Designing a minibinder for the Obg domain of GTPase Obg

A methionine in a loop, just ahead of a short strand, marks this site on the Obg domain of GTPase Obg from Dehalococcoides mccartyi. All structures and binding outcomes described here are computed predictions, not measurements.

Target sequence: MFDRVEINIKAGDGGSGKVSFRREKFVPYGGPDGGDGGDGGNVYLEADSGLYSLLNFKHKRVHKASNGEGGMGSRCTGHNGADLVIKVPVGTVATILEENGQKRVLADLAADGDRTLVAHGGQGGLGNTHFVSSTNQAPMLAQKGQPGGEYDLILELKLI

Starting binder, 72 residues: QAARDAYLASQMNPEELKIKLIELQLMVRQYERKGKFEKAAEVRRHFENYRDAGGMDVTDEEVNEKFVIDLQ

In silico complex, binder last:
């Protein structure tokens, strides 16, 4: 029975908003129509009674949820990134390893189906449509998507 | 052109002016990256006019961290 592994987890980044403008017949310059970016996917841990060891984590140490997609024209919001659910054995304790070497217990996944959020996906950025004002009717900028959370985790499975 | 910029700056609230300054500075940098230095200088003069008339400036962090631009 393996009792301890370290993994890196990364929530998805948000998609950036779009800079775009409508194309209309007989109008050389249409108004802004850039859509928002989608949110990045979250990362969760979930206890699964069908798992008995942490051995699988030795072969894959990096676990990443999907990024949100960028905004599109015609005010179309980019799709959200898919969440990542990482299955662990019942009885796994998850600890965040901080940059200064300090550890913070995140969760004790003691019962089948226990789920905890590890990393929040980044928020999608606003499209250029959100920056329209009476003094700027054709904004040339959009907001960047925000980065998703990134953490090093220590997973420990209790021994008898 | 300076008088027009000063008038438009006077019509903006602080949030609008901040966004406009960021937009102009990103345009300057993008034109410079494309080697369009005369256009960049023209846009830089607009930036300076808005900044001076509005009594507000922007930092490199404010310009770089939160926004993207797409020149037509």
């Amino acid at each position: 029975m393996f009792d301890r592994v370290e993994i890196n987890i990364k929530a998805g980044d948000g998609g950036s908003g779009k800079v775009s403008f409508r194309r209309e017949k007989f109008v050389p310059y249409g108004g802004p129509d850039g859509g928002d970016g989608g949110d990045g996917g979250n990362v969760y841990l979930e206890a699964d009674s069908g798992l008995y060891s942490l051995l699988n984590f030795k072969h894959k140490r990096v676990h990443k949820a999907s990024n949100g997609e960028g905004g599109m024209g015609s005010r179309c919001t980019g799709h959200n990134g898919a969440d990542l659910v990482i299955k662990v054995p019942v009885g796994t304790v998850a600890t965040i390893l901080e940059e200064n070497g300090q550890k913070r217990v995140l969760a004790d996944l003691a019962a089948d189906g226990d789920r905890t959020l590890v990393a929040h996906g980044g928020q999608g950025g606003l499209g250029n449509t959100h920056f329209v004002s009476s003094t700027n009717q054709a904004p040339m900028l959009a907001q960047k998507g925000q980065p998703g959370g990134e953490y090093d985790l220590i997973l420990e499975l209790k021994l008898i | 052109q300076a008088a027009r910029d000063a008038y438009l700056a006077s019509q903006m609230n602080p949030e609008e002016l901040k966004i406009k300054l960021i937009e102009l500075q990103l345009m300057v940098r993008q034109y410079e990256r494309k080697g369009k230095f005369e256009k960049a200088a023209e846009v830089r003069r607009h930036f300076e006019n808005y900044r001076d008339a509005g009594g507000m400036d922007v930092t490199d962090e404010e310009v770089n961290e939160k926004f993207v631009i797409d020149l037509q």

At the start, the binder's second helix lies against target S133, F131, N136, M140 and L141. Binder K66, V68 and D70 pair backbone to backbone with target K144, A142 and M140, respectively. Each candidate changes the best design so far and is compared with it.

1. Q: What happens with E16R in the second helix and D70P in the tail loop? A: The candidate is predicted to bind more weakly. E16 rests on target S133 and D70 on target V19, but their replacements cannot be placed reliably. Proline lacks an amide hydrogen, so it may disrupt the pairing with target M140.

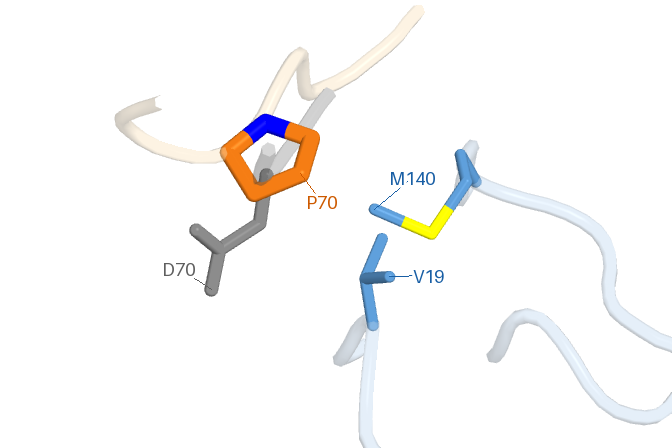
D70P near target V19 and M140, with the old side chain gray, the new one orange and target residues blue. These views use one predicted model apiece and draw its polar contacts as dashes; the description keeps to bonds found in a majority of the models.

2. Q: How do K20V in the second helix and F67M in the strand fare? A: They are predicted to diminish binding sharply. K20 only grazes target N136, whereas F67 lies against target F131, L141 and Q143. Losing the ring is the likelier cause, though the new arrangement is uncertain.

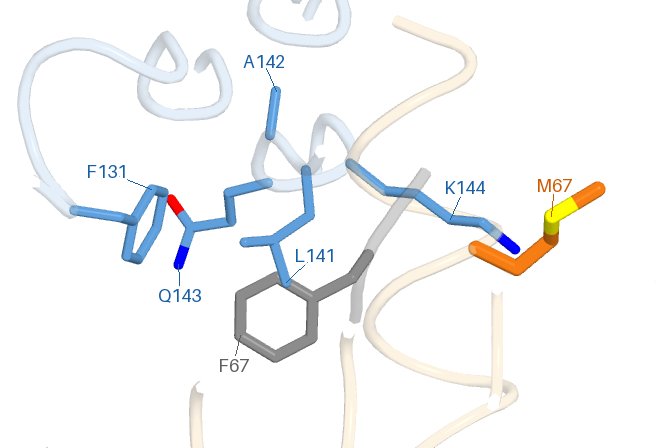
F67M, laid onto the earlier pose, beside target F131, L141 and Q143.

3. Q: What does I69L do in the tail loop? A: The predicted effect is strongly negative. I69 touches target M140, and the leucine version has no dependable pose. Branching next to the backbone, which leucine lacks, may help keep this segment extended.

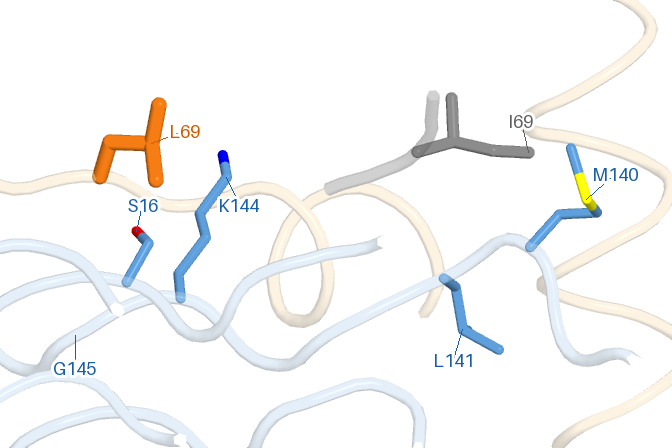
I69L, overlaid on the earlier pose, near target M140 and L141.

4. Q: What about N64Q in the fourth helix with F67Y? A: This candidate is predicted to bind more tightly, and both changes carry forward. Q64 keeps the backbone hydrogen bond to target K144, and Y67 keeps a ring against target F131, L141 and Q143. These unchanged contacts do not explain the gain.

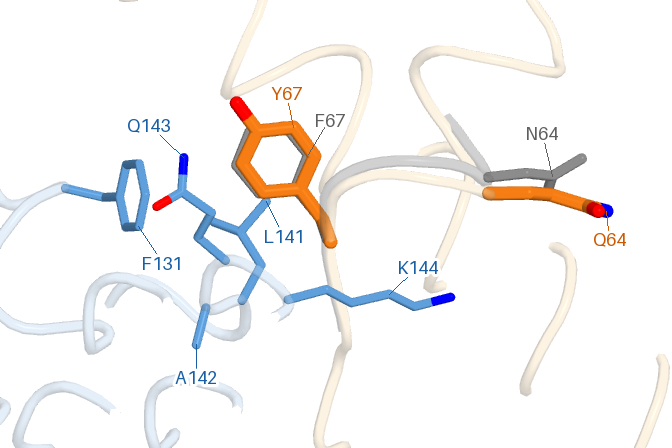
F67Y and N64Q with target F131, L141, Q143 and K144.

5. Q: How does E23Q in the second helix do alongside K66Q and V68A in the strand? A: Predicted binding is far weaker, with no trustworthy pose. E23 hydrogen-bonds to target N136 and the M140 backbone, K66 pairs with target K144, and V68 sits against target A142 and K144. Removing a charge or shrinking the valine could be responsible.

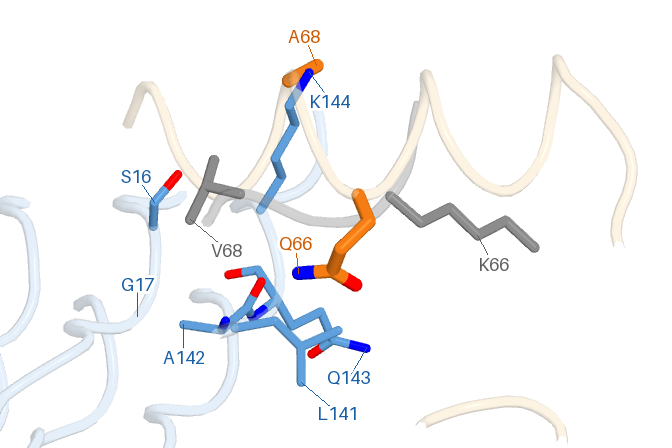
V68A and K66Q, placed on the earlier pose, by target A142 and K144.

6. Q: What follows from M12R and Q72S in loops, plus I22M in the second helix? A: Together they are predicted to diminish binding greatly. Beforehand, M12 meets target T135, Q72 meets target M140, and I22 brushes target L141. The new contacts are unknown, and no one change can be blamed.

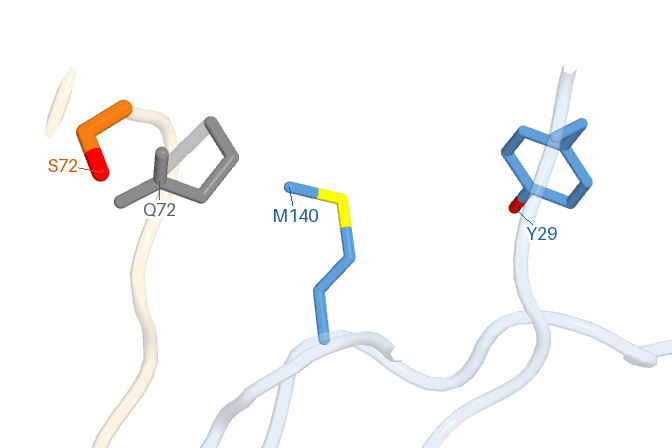
Q72S with target Y29 and M140.

7. Q: What if E23Q comes with E65Y in the fourth helix and L71W in the tail? A: The predicted effect is negative. E65 and L71 hardly reach target K144 and M140, so weakening E23's hydrogen bonds is a plausible cause. The modelled complex is too uncertain to confirm this.

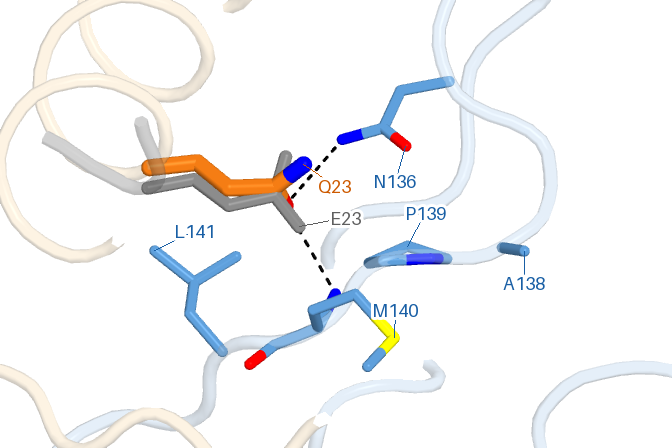
E23Q beside target N136, M140 and L141.

8. Q: How do the helix neighbours I22L and E23M fare? A: The candidate is predicted to bind more weakly. L22, like I22, only skims target L141. M23 touches target N136 and P139 but loses both of glutamate's hydrogen bonds, a likely cost. Binder I19 also leaves target L141, and binder Q72 leaves target M140.

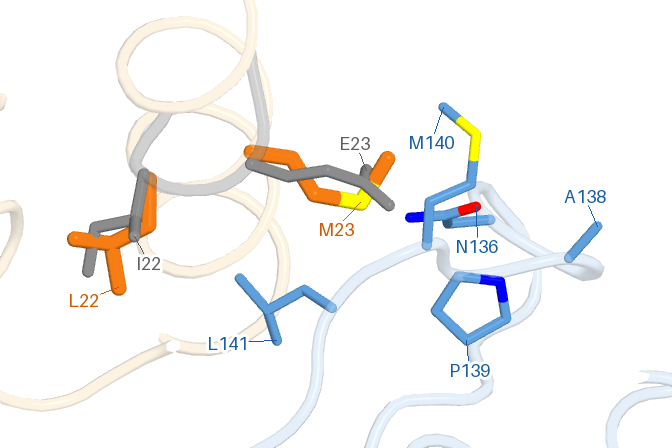
E23M and I22L near target N136, P139, M140 and L141.

9. Q: What comes of Q64N with Y67M? A: Binding is expected to be much weaker. Q64N restores the starting residue, while Y67M removes the ring lying on target F131, L141 and Q143. No reliable pose emerges, but a second large loss involving M67 suggests that a flexible chain substitutes poorly for a ring.

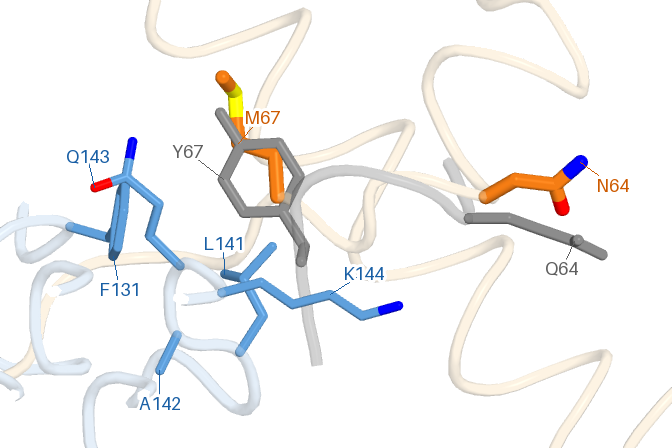
Y67M and Q64N, superimposed on the earlier pose, with target F131, L141, Q143 and K144.

10. Q: What is the effect of E65Y with L71F? A: The pair is predicted to diminish binding. Y65 remains at the fringe of target K144. F71 makes fuller contact with target M140 than leucine does, but binder Q72 loses its own, so the ring may merely displace a neighbour.

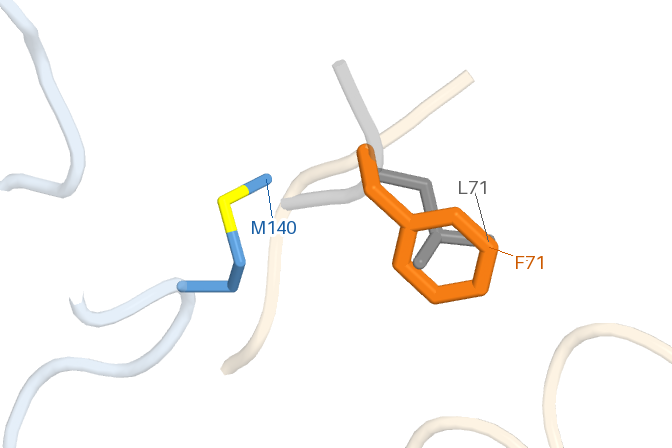
L71F next to target M140.

11. Q: What does E23L do alone? A: It is predicted to weaken binding. Leucine's placement is uncertain, but its side chain cannot hydrogen-bond to target N136 or the M140 backbone. This isolated change supports the inference that glutamate's polar contacts matter.

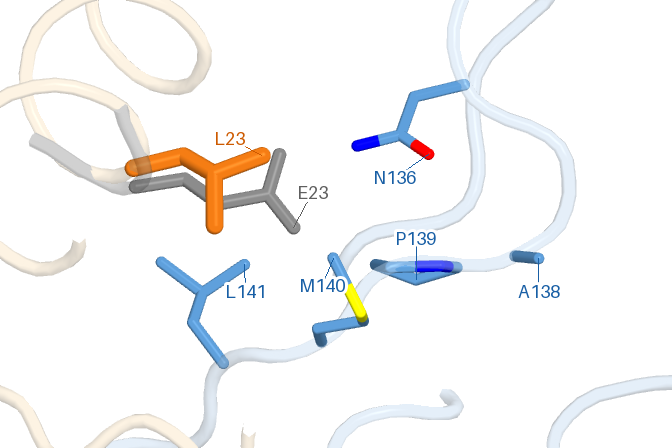
E23L with target N136, M140 and L141.

12. Q: How does I69V fare? A: It is predicted to boost binding and is kept. V69 retains the contact with target M140 and adds L141. Binder M27 now reaches target M140, while binder E16 leaves target S133. Valine shares isoleucine's branching next to the backbone, and its smaller size may allow a closer fit.

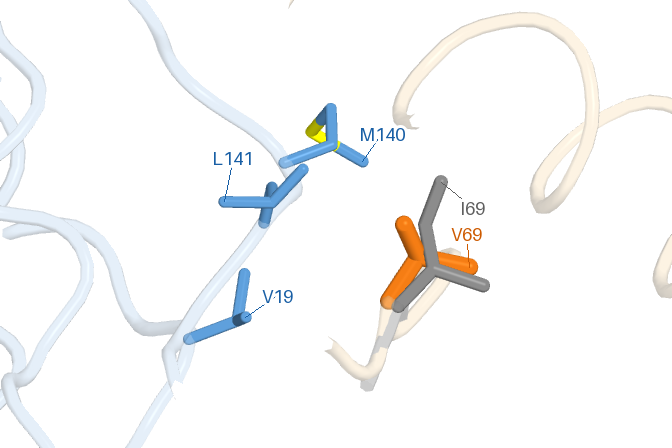
I69V among target V19, M140 and L141.

13. Q: What happens with K66H in the strand? A: The predicted effect is positive, and H66 carries forward. The strand shifts register by one residue: binder E65 takes over the pairing with target K144, and H66 lies on target L141, A142 and Q143. Binder Y67 leaves target F131 to pair with A142, and binder V68 moves onto target M140 and L141. Histidine may favor this shift by supplying a ring where tyrosine's used to sit. Elsewhere, binder E16 and I22 gain contact with target S133 and L141, while binder E23 and M27 stop resting on target M140.

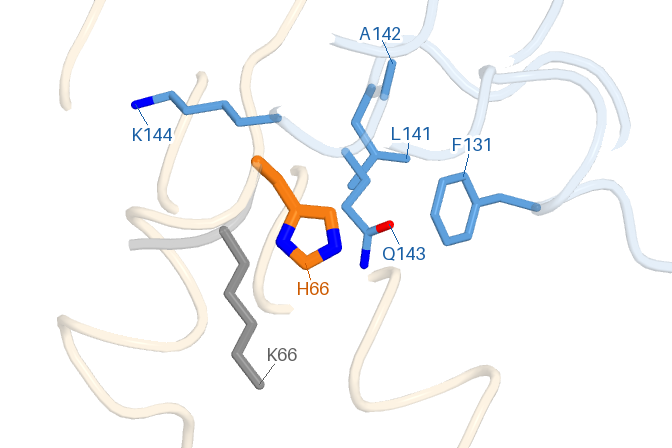
K66H beside target F131, L141, A142 and Q143.

14. Q: What about Q11V in the first helix with V68I and L71F? A: This candidate is predicted to bind far more weakly. Position 11 scarcely meets target T135 either way, and F71 settles on target M140. The strand slips back, with I68 pairing with target A142 and binder H66 with target K144. That reversal may explain the loss, though its trigger is not isolated.

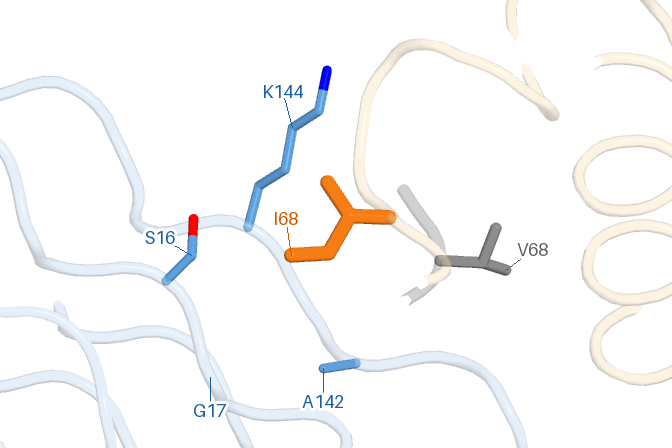
V68I, with the old binder laid onto the new pose, near target A142 and K144.

15. Q: How do H66F, Y67H and V68I do together in the strand? A: They are predicted to boost binding, and all three are kept. F66 adds target F131 to histidine's contacts, plausibly a favorable meeting of aromatic rings. H67 keeps hydrogen bonds to the backbone of target G17 and A142 but loses V19. I68 touches target M140 but no longer L141, and binder E23 leans on target M140 again.

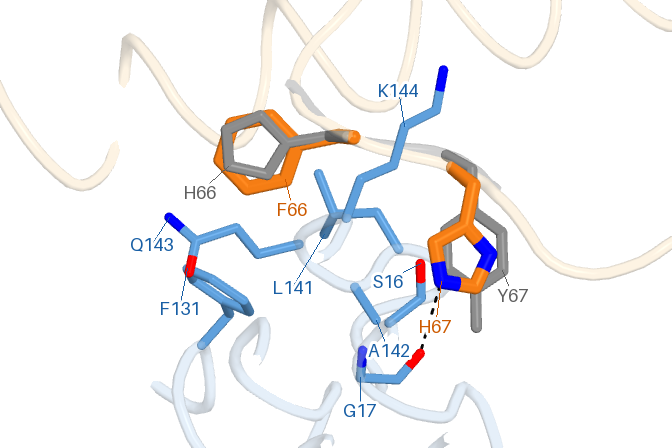
Y67H and H66F with target G17, F131, L141 and A142.

16. Q: What does H67Y do? A: Predicted binding is about the same, so H67 stays. Tyrosine adds a hydrogen bond to the target V19 backbone and contact with target G17 and V19, to no clear benefit. The previous gain therefore probably comes from F66, I68 or both.

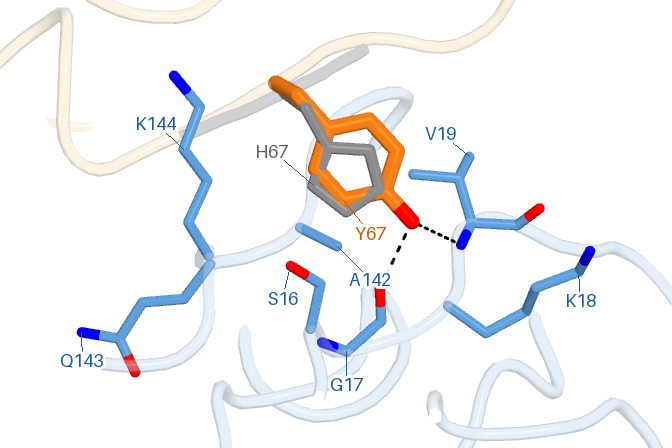
H67Y near target G17, V19, A142 and K144.

17. Q: How does I22V in the second helix fare? A: The predicted effect is neutral, and I22 remains. Both side chains reach target L141, so the extra carbon appears dispensable.

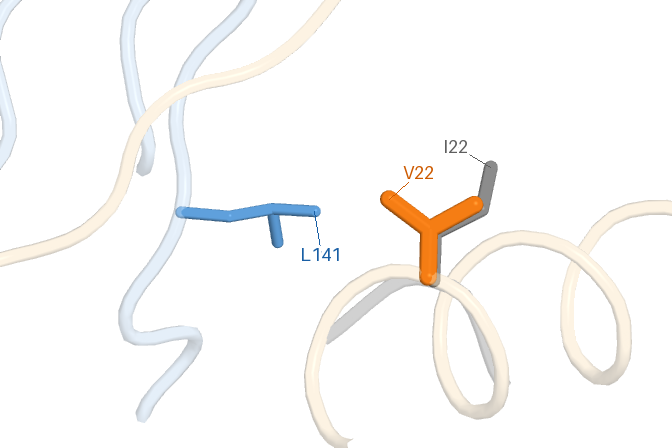
I22V beside target L141.

Candidate 15 is the best overall. It differs from the start by N64Q, K66F, F67H, V68I and I69V, and is predicted to bind far more tightly, with a confidently modelled interface.

Final sequence: QAARDAYLASQMNPEELKIKLIELQLMVRQYERKGKFEKAAEVRRHFENYRDAGGMDVTDEEVQEFHIVDLQ

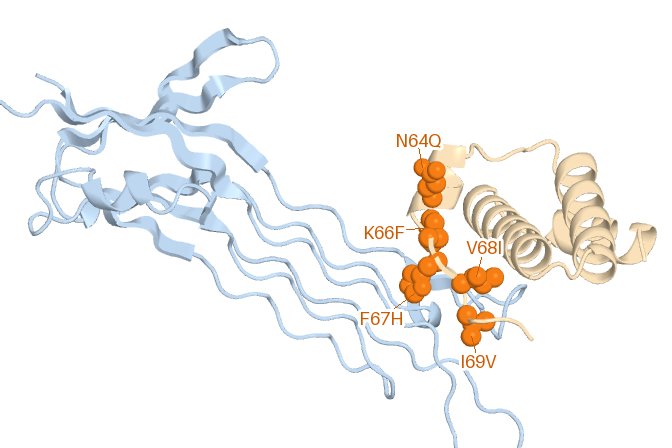
The final complex, with the target pale blue, the binder pale orange and side chains that differ from the start as orange spheres.

For this target, the predictions favor an extended binder segment whose positions 65, 67 and 69 pair with the backbone of target K144, A142 and M140. They favor a ring at binder position 66 against target F131, L141 and Q143, histidine or tyrosine at 67 reaching target G17, and branched hydrophobic side chains at 68 and 69 around target M140, with valine preferred at 69. On the binder's second helix, they favor glutamate at 23 for hydrogen bonds to target N136 and the M140 backbone, supported by I19 and either isoleucine or valine at 22 against target L141.

The predictions argue against leucine at binder position 69 and against replacing E23. Methionine at 67, proline at 70 and large aromatics at 71 also look unfavorable, although each appears only alongside other changes.